Minibinder variants against a seed-plant PLAT domain-containing protein

Target sequence: MGTRVNDHHLLFFFALILSSAIVAQSDDCVYTVYVRTGWIMKAGTDSIISLTLYSEDGDYMEISNLETWGGLMEDGHDYFERTNLDIFSGRGRCLKTAVCAMNLTSDGSGPHHGWYCDNVEVTSTGAHISCAQKQFSVGQWIALDSPPYELTAIRNECPSDLKNHRKDQQQQQIPSDLGHLTDT

Starting binder sequence: MSKLVHIIFRRKEDGEIEKLKYRKGEPGIAQRSIEPDRILAKRLEGDIVVVVARESVPEERILEAVRKVLDE

Folding the sequences together gives this model.
Amino acid sequence: MGTRVNDHHLLFFFALILSSAIVAQSDDCVYTVYVRTGWIMKAGTDSIISLTLYSEDGDYMEISNLETWGGLMEDGHDYFERTNLDIFSGRGRCLKTAVCAMNLTSDGSGPHHGWYCDNVEVTSTGAHISCAQKQFSVGQWIALDSPPYELTAIRNECPSDLKNHRKDQQQQQIPSDLGHLTDT
Amino acid sequence: MSKLVHIIFRRKEDGEIEKLKYRKGEPGIAQRSIEPDRILAKRLEGDIVVVVARESVPEERILEAVRKVLDE
Repeated sequence: MGTRVNDHHLLFFFALILSSAIVAQSDDCVYTVYVRTGWIMKAGTDSIISLTLYSEDGDYMEISNLETWGGLMEDGHDYFERTNLDIFSGRGRCLKTAVCAMNLTSDGSGPHHGWYCDNVEVTSTGAHISCAQKQFSVGQWIALDSPPYELTAIRNECPSDLKNHRKDQQQQQIPSDLGHLTDT
Repeated sequence: MSKLVHIIFRRKEDGEIEKLKYRKGEPGIAQRSIEPDRILAKRLEGDIVVVVARESVPEERILEAVRKVLDE
């Protein structure tokens, strides 16, 4: 009747208990997003709406589903219905500078897949970042069957590079690709 | 019209409600349609609650809404 004791397993004693090092200090910011769906007939959508927010250096924060991320409306509320003001709030990584650009996208899913968005307004705050507010005019269909026939609206209002002050008077060039961001 | 406030609350382990973040700003065009006495409150995760309301709404009413959301 032998008992085998494997000291290697018991000596796991696990000097690897490095518990003190993991204080997850994410610099989380709180973003609040206001979305107005237009008054146009059939403006509302059942599609999933996503939003990516950008700061100057291409730093970004992605929200893949606004409703599930931070829907703030009452229980049973139908988000993105005609005439709605929908409000979303949630945590996200802090951007290095204020929000100045966005990518607003519908996945085109569901029976009411076209969407007319009037505008998006974003408010952000964080522990070391002053509160900031940015409004984006949209005023377009986000739909494959209505002009401009795109599921994505991009708005880039980031400041120009100040180092080229004398050269920049001639244009307000948006550094976005003028080609559509439609990947096949 | 009064400004909007955006407040993050946390319920601590002892049951006290604390204000983690507070922001006040002018309402944009779309935001102007929010009724003056409306309080929007949502539990994010754990005991964290986000509130959107007009600055003119008494804080006691806001805290009541926070507790209601936390107890649901």

The site on this PLAT domain-containing protein was a face of strands and adjoining loops, mixing hydrophobic residues (V30, Y34, L72, L85, I87, C131) with polar and charged ones (R36, E74, R91, E121, T123, Q133). All structures and binding effects were predictions from modelled interfaces, not measurements. Each mutant of the 72-residue binder was made from, and compared with, the reference, meaning the best design so far.

R38N+K42N changed binder loop residue R38, which formed a salt bridge with target E74, and strand residue K42, which lay against target G70 and L72. The mutant was predicted to underperform the starting design. It could not be placed reliably on the target. Losing the salt bridge may have mattered, but neither mutation was isolated.

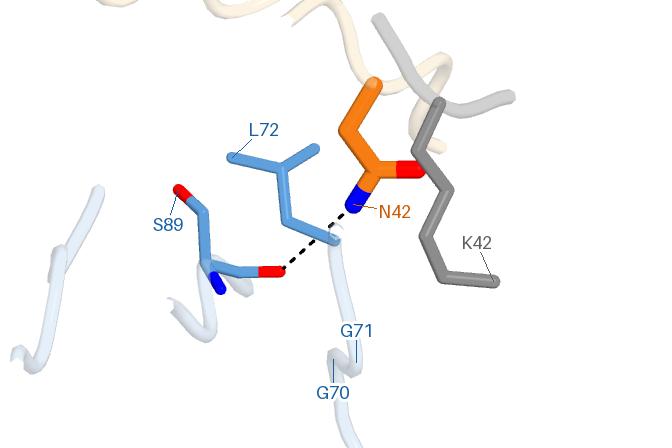
K42N near target G70, L72 and S89, with the old side chain gray, the new one orange and target residues blue. Here and below, any dashes link polar atoms that lie close in one sampled model; the description keeps to bonds found in a majority of the models.

Q31R replaced a helix residue that touched target Y34 and hydrogen-bonded to E121. Predicted affinity seemed about the same, and the reference stayed. The arginine found no lasting partner, suggesting that the glutamine's contacts were dispensable here.

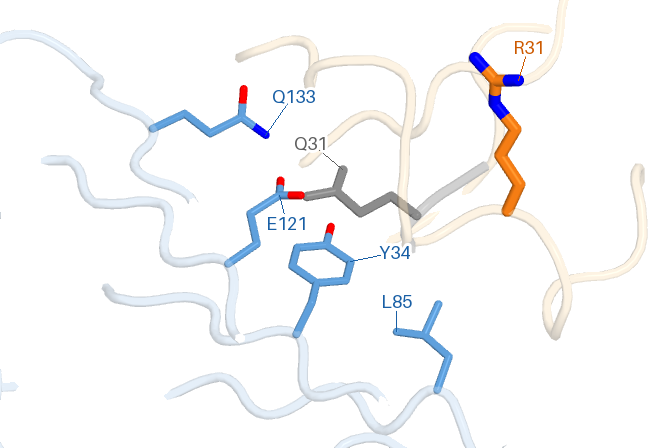
Q31R with target Y34, L85, E121 and Q133.

R23F+G25L altered a second-strand arginine resting on target T123, C131 and Q133, and a loop glycine with no stable contact. The mutant was expected to bind far more strongly and became the reference. F23 kept the arginine's partners and added target A132, while L25 reached target Y34, T123 and Q133. Binder H6 and K21 also gained hydrogen bonds. Burying this patch under hydrophobic side chains probably helped, though the credit could not be divided.

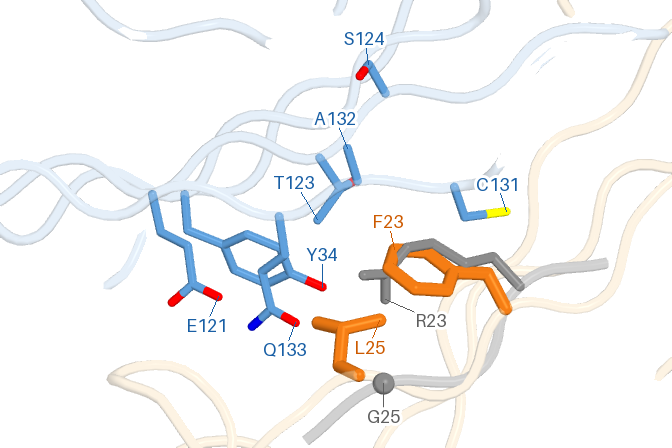
R23F+G25L with target Y34, T123, C131, A132 and Q133.

V50N replaced a fourth-strand valine that sat against target S89. The mutation severely compromised predicted affinity. The asparagine hydrogen-bonded to S89, but binder H6 lost its hold on target T32 and Y34. The new bond may not have repaid the cost of stripping water from an amide.

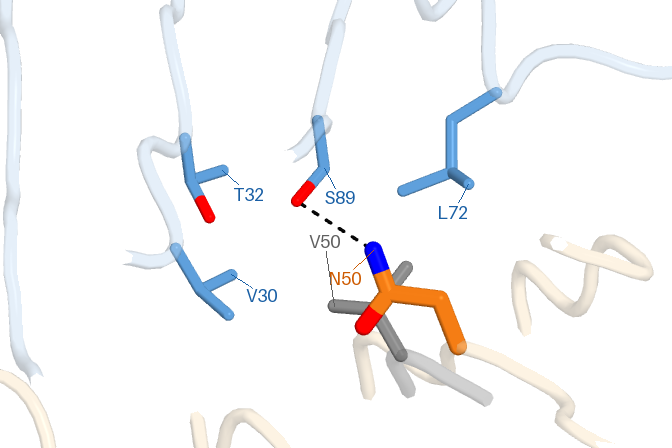
V50N with target V30, T32, L72 and S89.

I8F enlarged a first-strand residue in contact with target V30. Modelled binding deteriorated sharply. The ring touched target V30 and T125, while binder F23 lost target A132. It was possibly too bulky to let its neighbours sit as before.

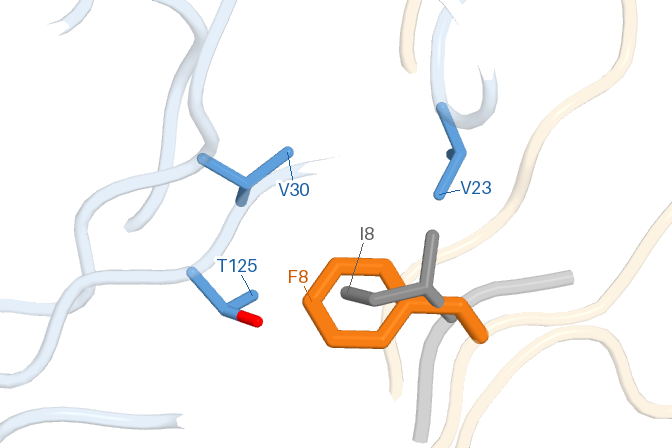
I8F with target V30 and T125.

L20F changed a second-strand leucine that had no persistent target contact. In the predictions it performed like the reference and was not kept. The phenylalanine reached target A127, apparently too peripheral a contact to matter.

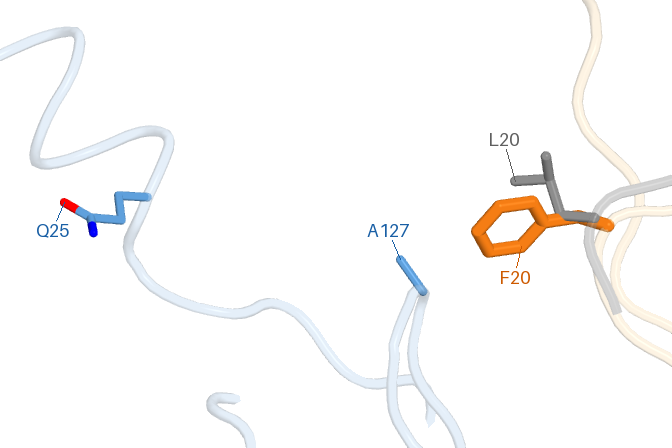
L20F with target Q25 and A127.

I8Y+I48T replaced the isoleucine on target V30 and a fourth-strand isoleucine without a regular target partner. Computed affinity appeared far lower, and no dependable binding arrangement emerged. The result echoed I8F, consistent with a poor fit for rings at binder position 8, although I48T may have contributed.

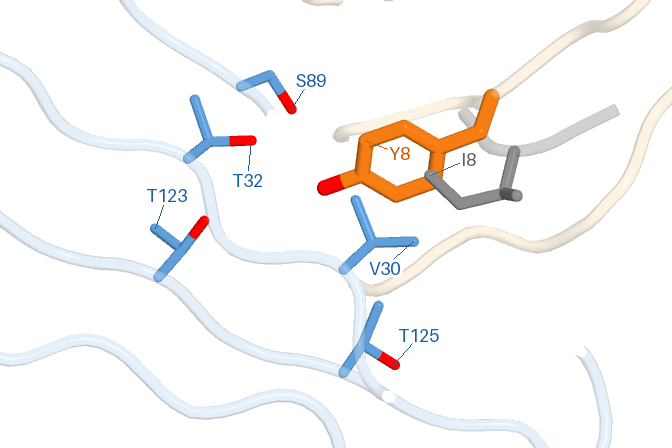
I8Y, laid onto the earlier design's pose, with target V30, T32 and T125.

A30L lengthened a helix alanine that touched target Y34. The mutant was predicted to bind less strongly. The leucine kept Y34 and added target L85 and E121, so the contacts alone did not explain the loss.

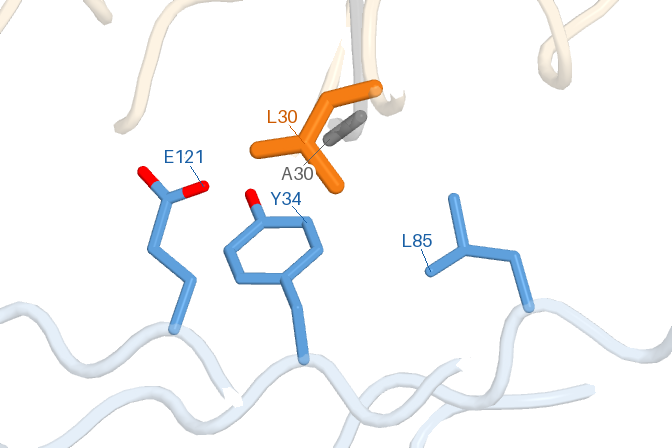
A30L with target Y34, L85 and E121.

L20F+L44V paired the earlier mutation of noncontacting L20 with shortening of a third-strand leucine that lay across target V30, G90 and R91. Together they greatly reduced predicted affinity. F20 again met target A127, and V44 touched target S89, G90 and R91 but no longer V30. Since L20F alone had been neutral, the valine's shorter reach was the likely cause.

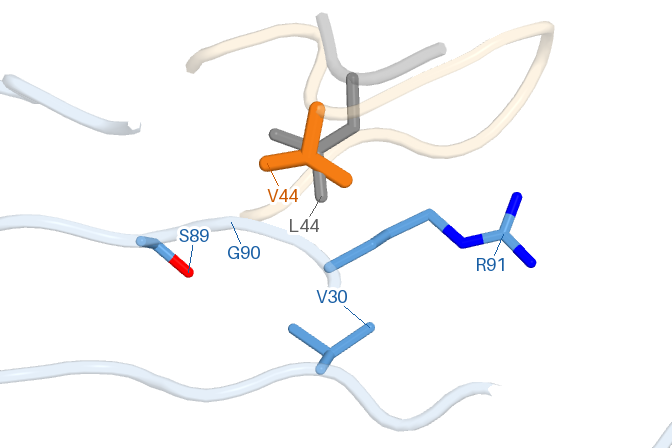
L44V with target V30, S89, G90 and R91.

H6E replaced a first-strand histidine that contacted target T32, Y34 and T123, hydrogen-bonding to Y34 and T123. Predicted binding improved, and the mutation was carried forward. The glutamate kept the same contacts, while binder K42 gained target G71 and binder V52 gained target I87. A carboxylate may have accepted hydrogen bonds from the target's hydroxyl groups better than histidine did.

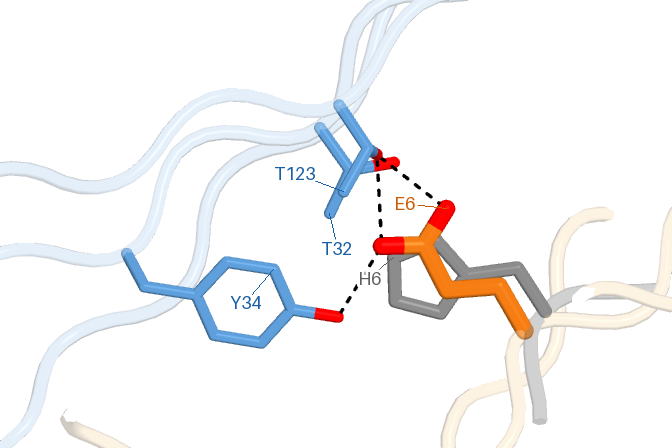
H6E with target T32, Y34 and T123.

I29E+K42E changed a helix isoleucine against target L85, N119 and E121, and the lysine along target G70, G71 and L72. The mutant fell short of the reference in predicted binding. E29 only grazed target R36, N119 and E121, E42 kept just target L72, and binder V52 lost that leucine. Reduced packing and repulsion from target E121 were plausible causes, with neither mutation singled out.

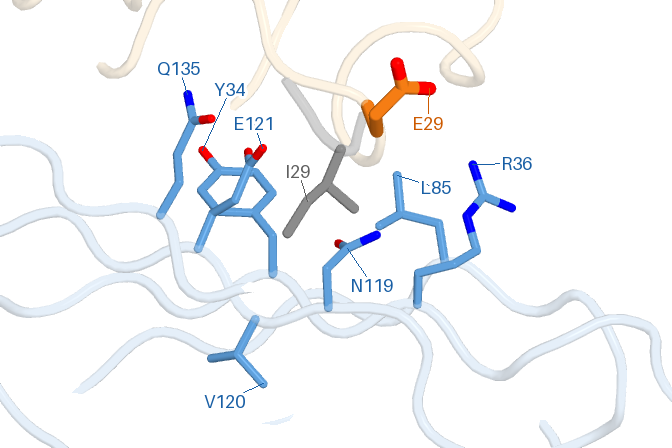
I29E with target R36, L85, N119 and E121.

G28H+V50I altered a loop glycine that skimmed target E121 and Q135, and the valine on target S89. Computed affinity came out higher, making this the reference. H28 lay against target Q135 and hydrogen-bonded to it, and I50 stayed on S89. Binder E45 gained a salt bridge with target R91 and binder Q31 a hydrogen bond to target E121, though some helix packing was lost. Either the new polar contact or the larger hydrophobic side chain could have helped.

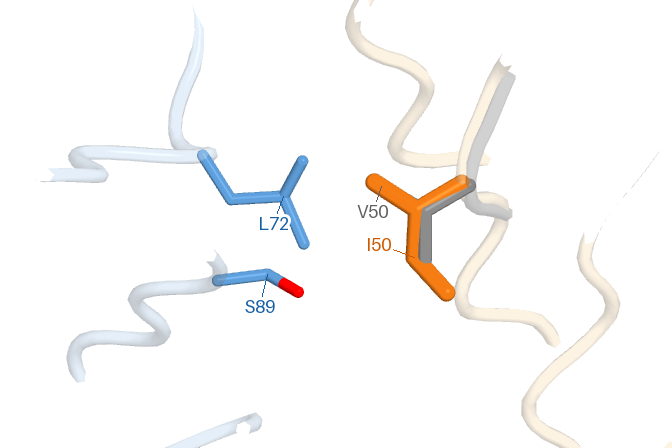
V50I, with the old binder laid onto the new pose, beside target L72 and S89.

L25H+H28G replaced the leucine on target Y34, T123 and Q133 and removed the histidine bonded to target Q135. The mutant was expected to bind more weakly. H25 hydrogen-bonded to target Y34 and kept Q133 but lost T123, while G28 made only glancing contact. The loop probably benefited from the fuller coverage given by the previous pair.

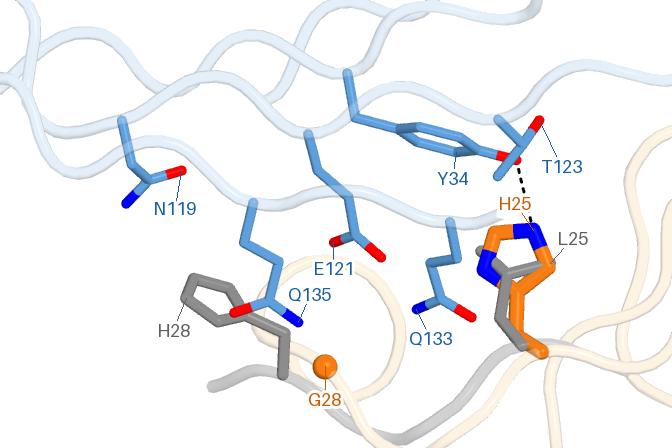
L25H+H28G with target Y34, T123, Q133 and Q135.

R38W+E45Y put aromatic residues in place of those forming salt bridges with target E74 and R91, respectively. The mutations compromised predicted affinity. W38 scarcely reached target I87, and Y45 rested on target V30 and R91. The binder shifted, with I8 leaving target V30 and K21 losing its bonds to the backbone of target G126 and I129. The charge pairs may have helped hold it in register.

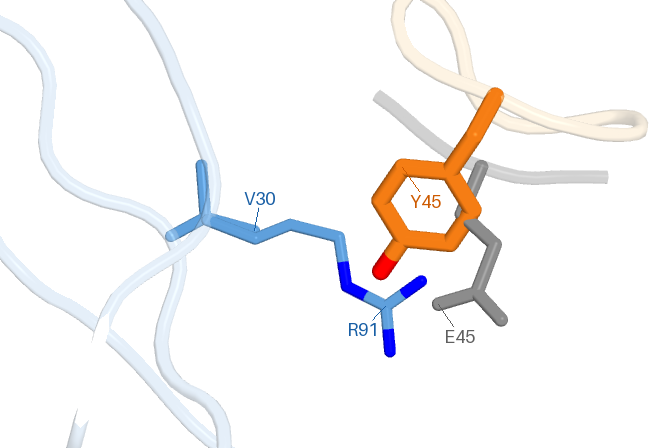
E45Y with target V30 and R91.

E6T+L20V shortened the glutamate that touched target T32 and bonded to Y34 and T123, along with the noncontacting leucine. Computed binding deteriorated greatly. T6 retained only the Y34 bond, V20 stayed unengaged, and binder H28 and Q31 lost their hydrogen bonds. Threonine was probably too short to span the target's hydroxyls, although an effect of L20V could not be excluded.

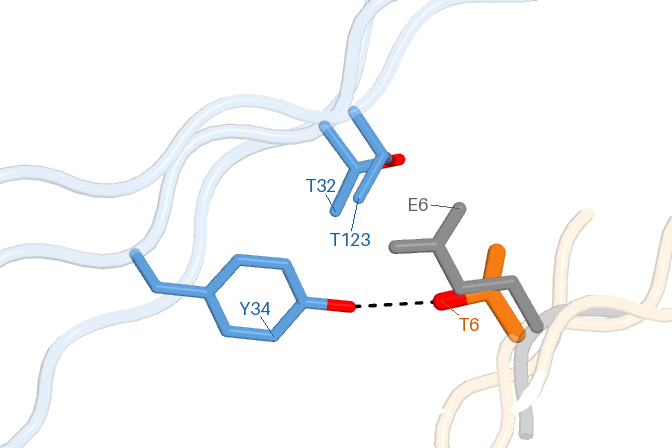
E6T with target T32, Y34 and T123.

F23W+R38F enlarged the ring on target T123, C131, A132 and Q133 and replaced the arginine paired with target E74. The modelled binder underperformed the reference. W23 kept only target C131, F38 met target I87, and binder H28 lost its bond to target Q135. A poorly fitting indole, the missing salt bridge or both could have been responsible.

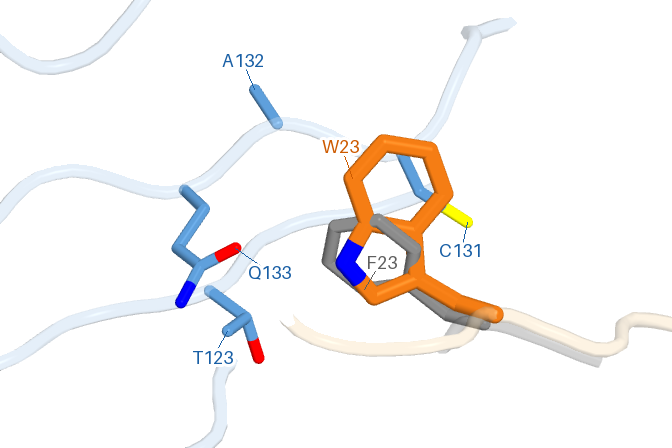
F23W with target T123, C131, A132 and Q133.

E45M changed only the third-strand glutamate paired with target R91. Predicted affinity was far lower. The methionine touched target V30, S89 and G90 and made a backbone hydrogen bond to R91, while binder I34 lost target I87. The added packing apparently could not replace the salt bridge, in keeping with the mutant containing E45Y.

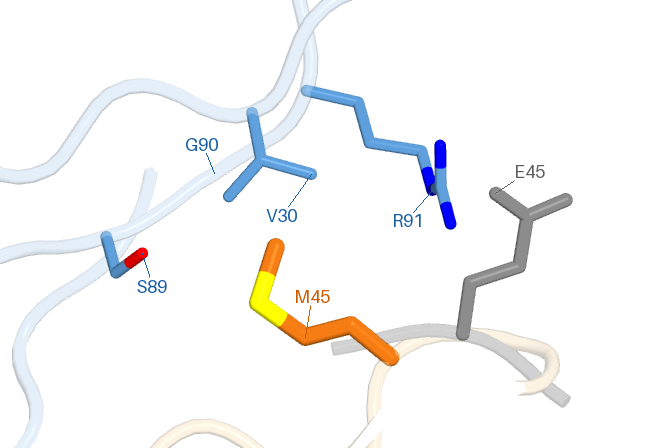
E45M, with the old binder laid onto the new pose, beside target V30, S89, G90 and R91.

A30I+S33H altered helix residues that hydrogen-bonded to target R36, the alanine through its backbone. The mutant was predicted to bind about as strongly as the reference and was not kept. I30 spread over target Y34, V35, R36, L85, N119 and E121, while H33 preserved a bond to R36 and touched L85. As with A30L, more contact from the helix brought no evident benefit.

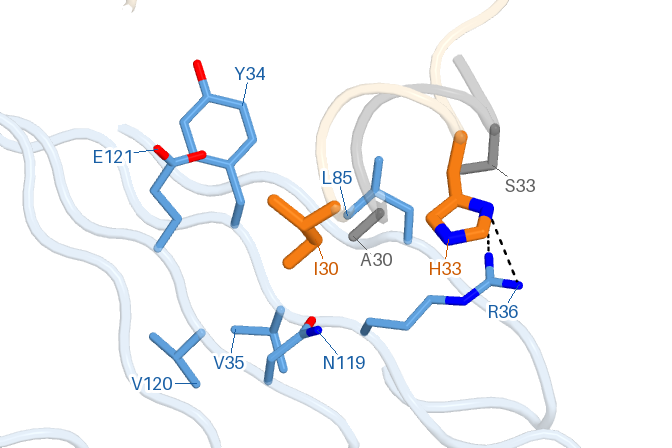
A30I+S33H with target Y34, R36, L85, N119 and E121.

The best design overall carried H6E+R23F+G25L+G28H+V50I. It ranked far above the start in predicted binding, with a confidently modelled interface.

Final binder sequence: MSKLVEIIFRRKEDGEIEKLKYFKLEPHIAQRSIEPDRILAKRLEGDIVIVVARESVPEERILEAVRKVLDE

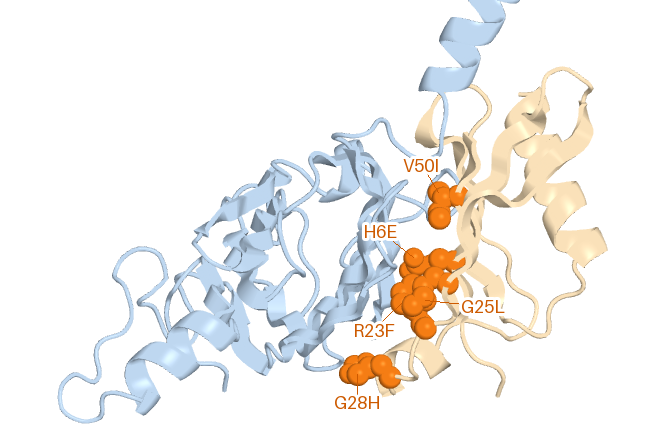
The final complex, with the target pale blue, the binder pale orange and side chains differing from the start as orange spheres.

The predictions favored closely sized hydrophobic side chains on the binder: F23 on the target patch around C131, L25 on target Y34 and T123, I8 and L44 on target V30, and I50 on target S89. They also favored well-matched polar partners: binder E6 with target Y34 and T123, binder H28 with target Q135, and salt bridges from binder E45 and R38 to target R91 and E74. Support for F23, L25, H28, R38 and the choice of isoleucine at position 50 came only from paired mutations.

On the binder, the predictions argued against rings at position 8, a shorter residue at 44, a polar amide at 50 and loss of the charge at 45. Extra bulk at 20 or 30 added contacts without improving predicted binding.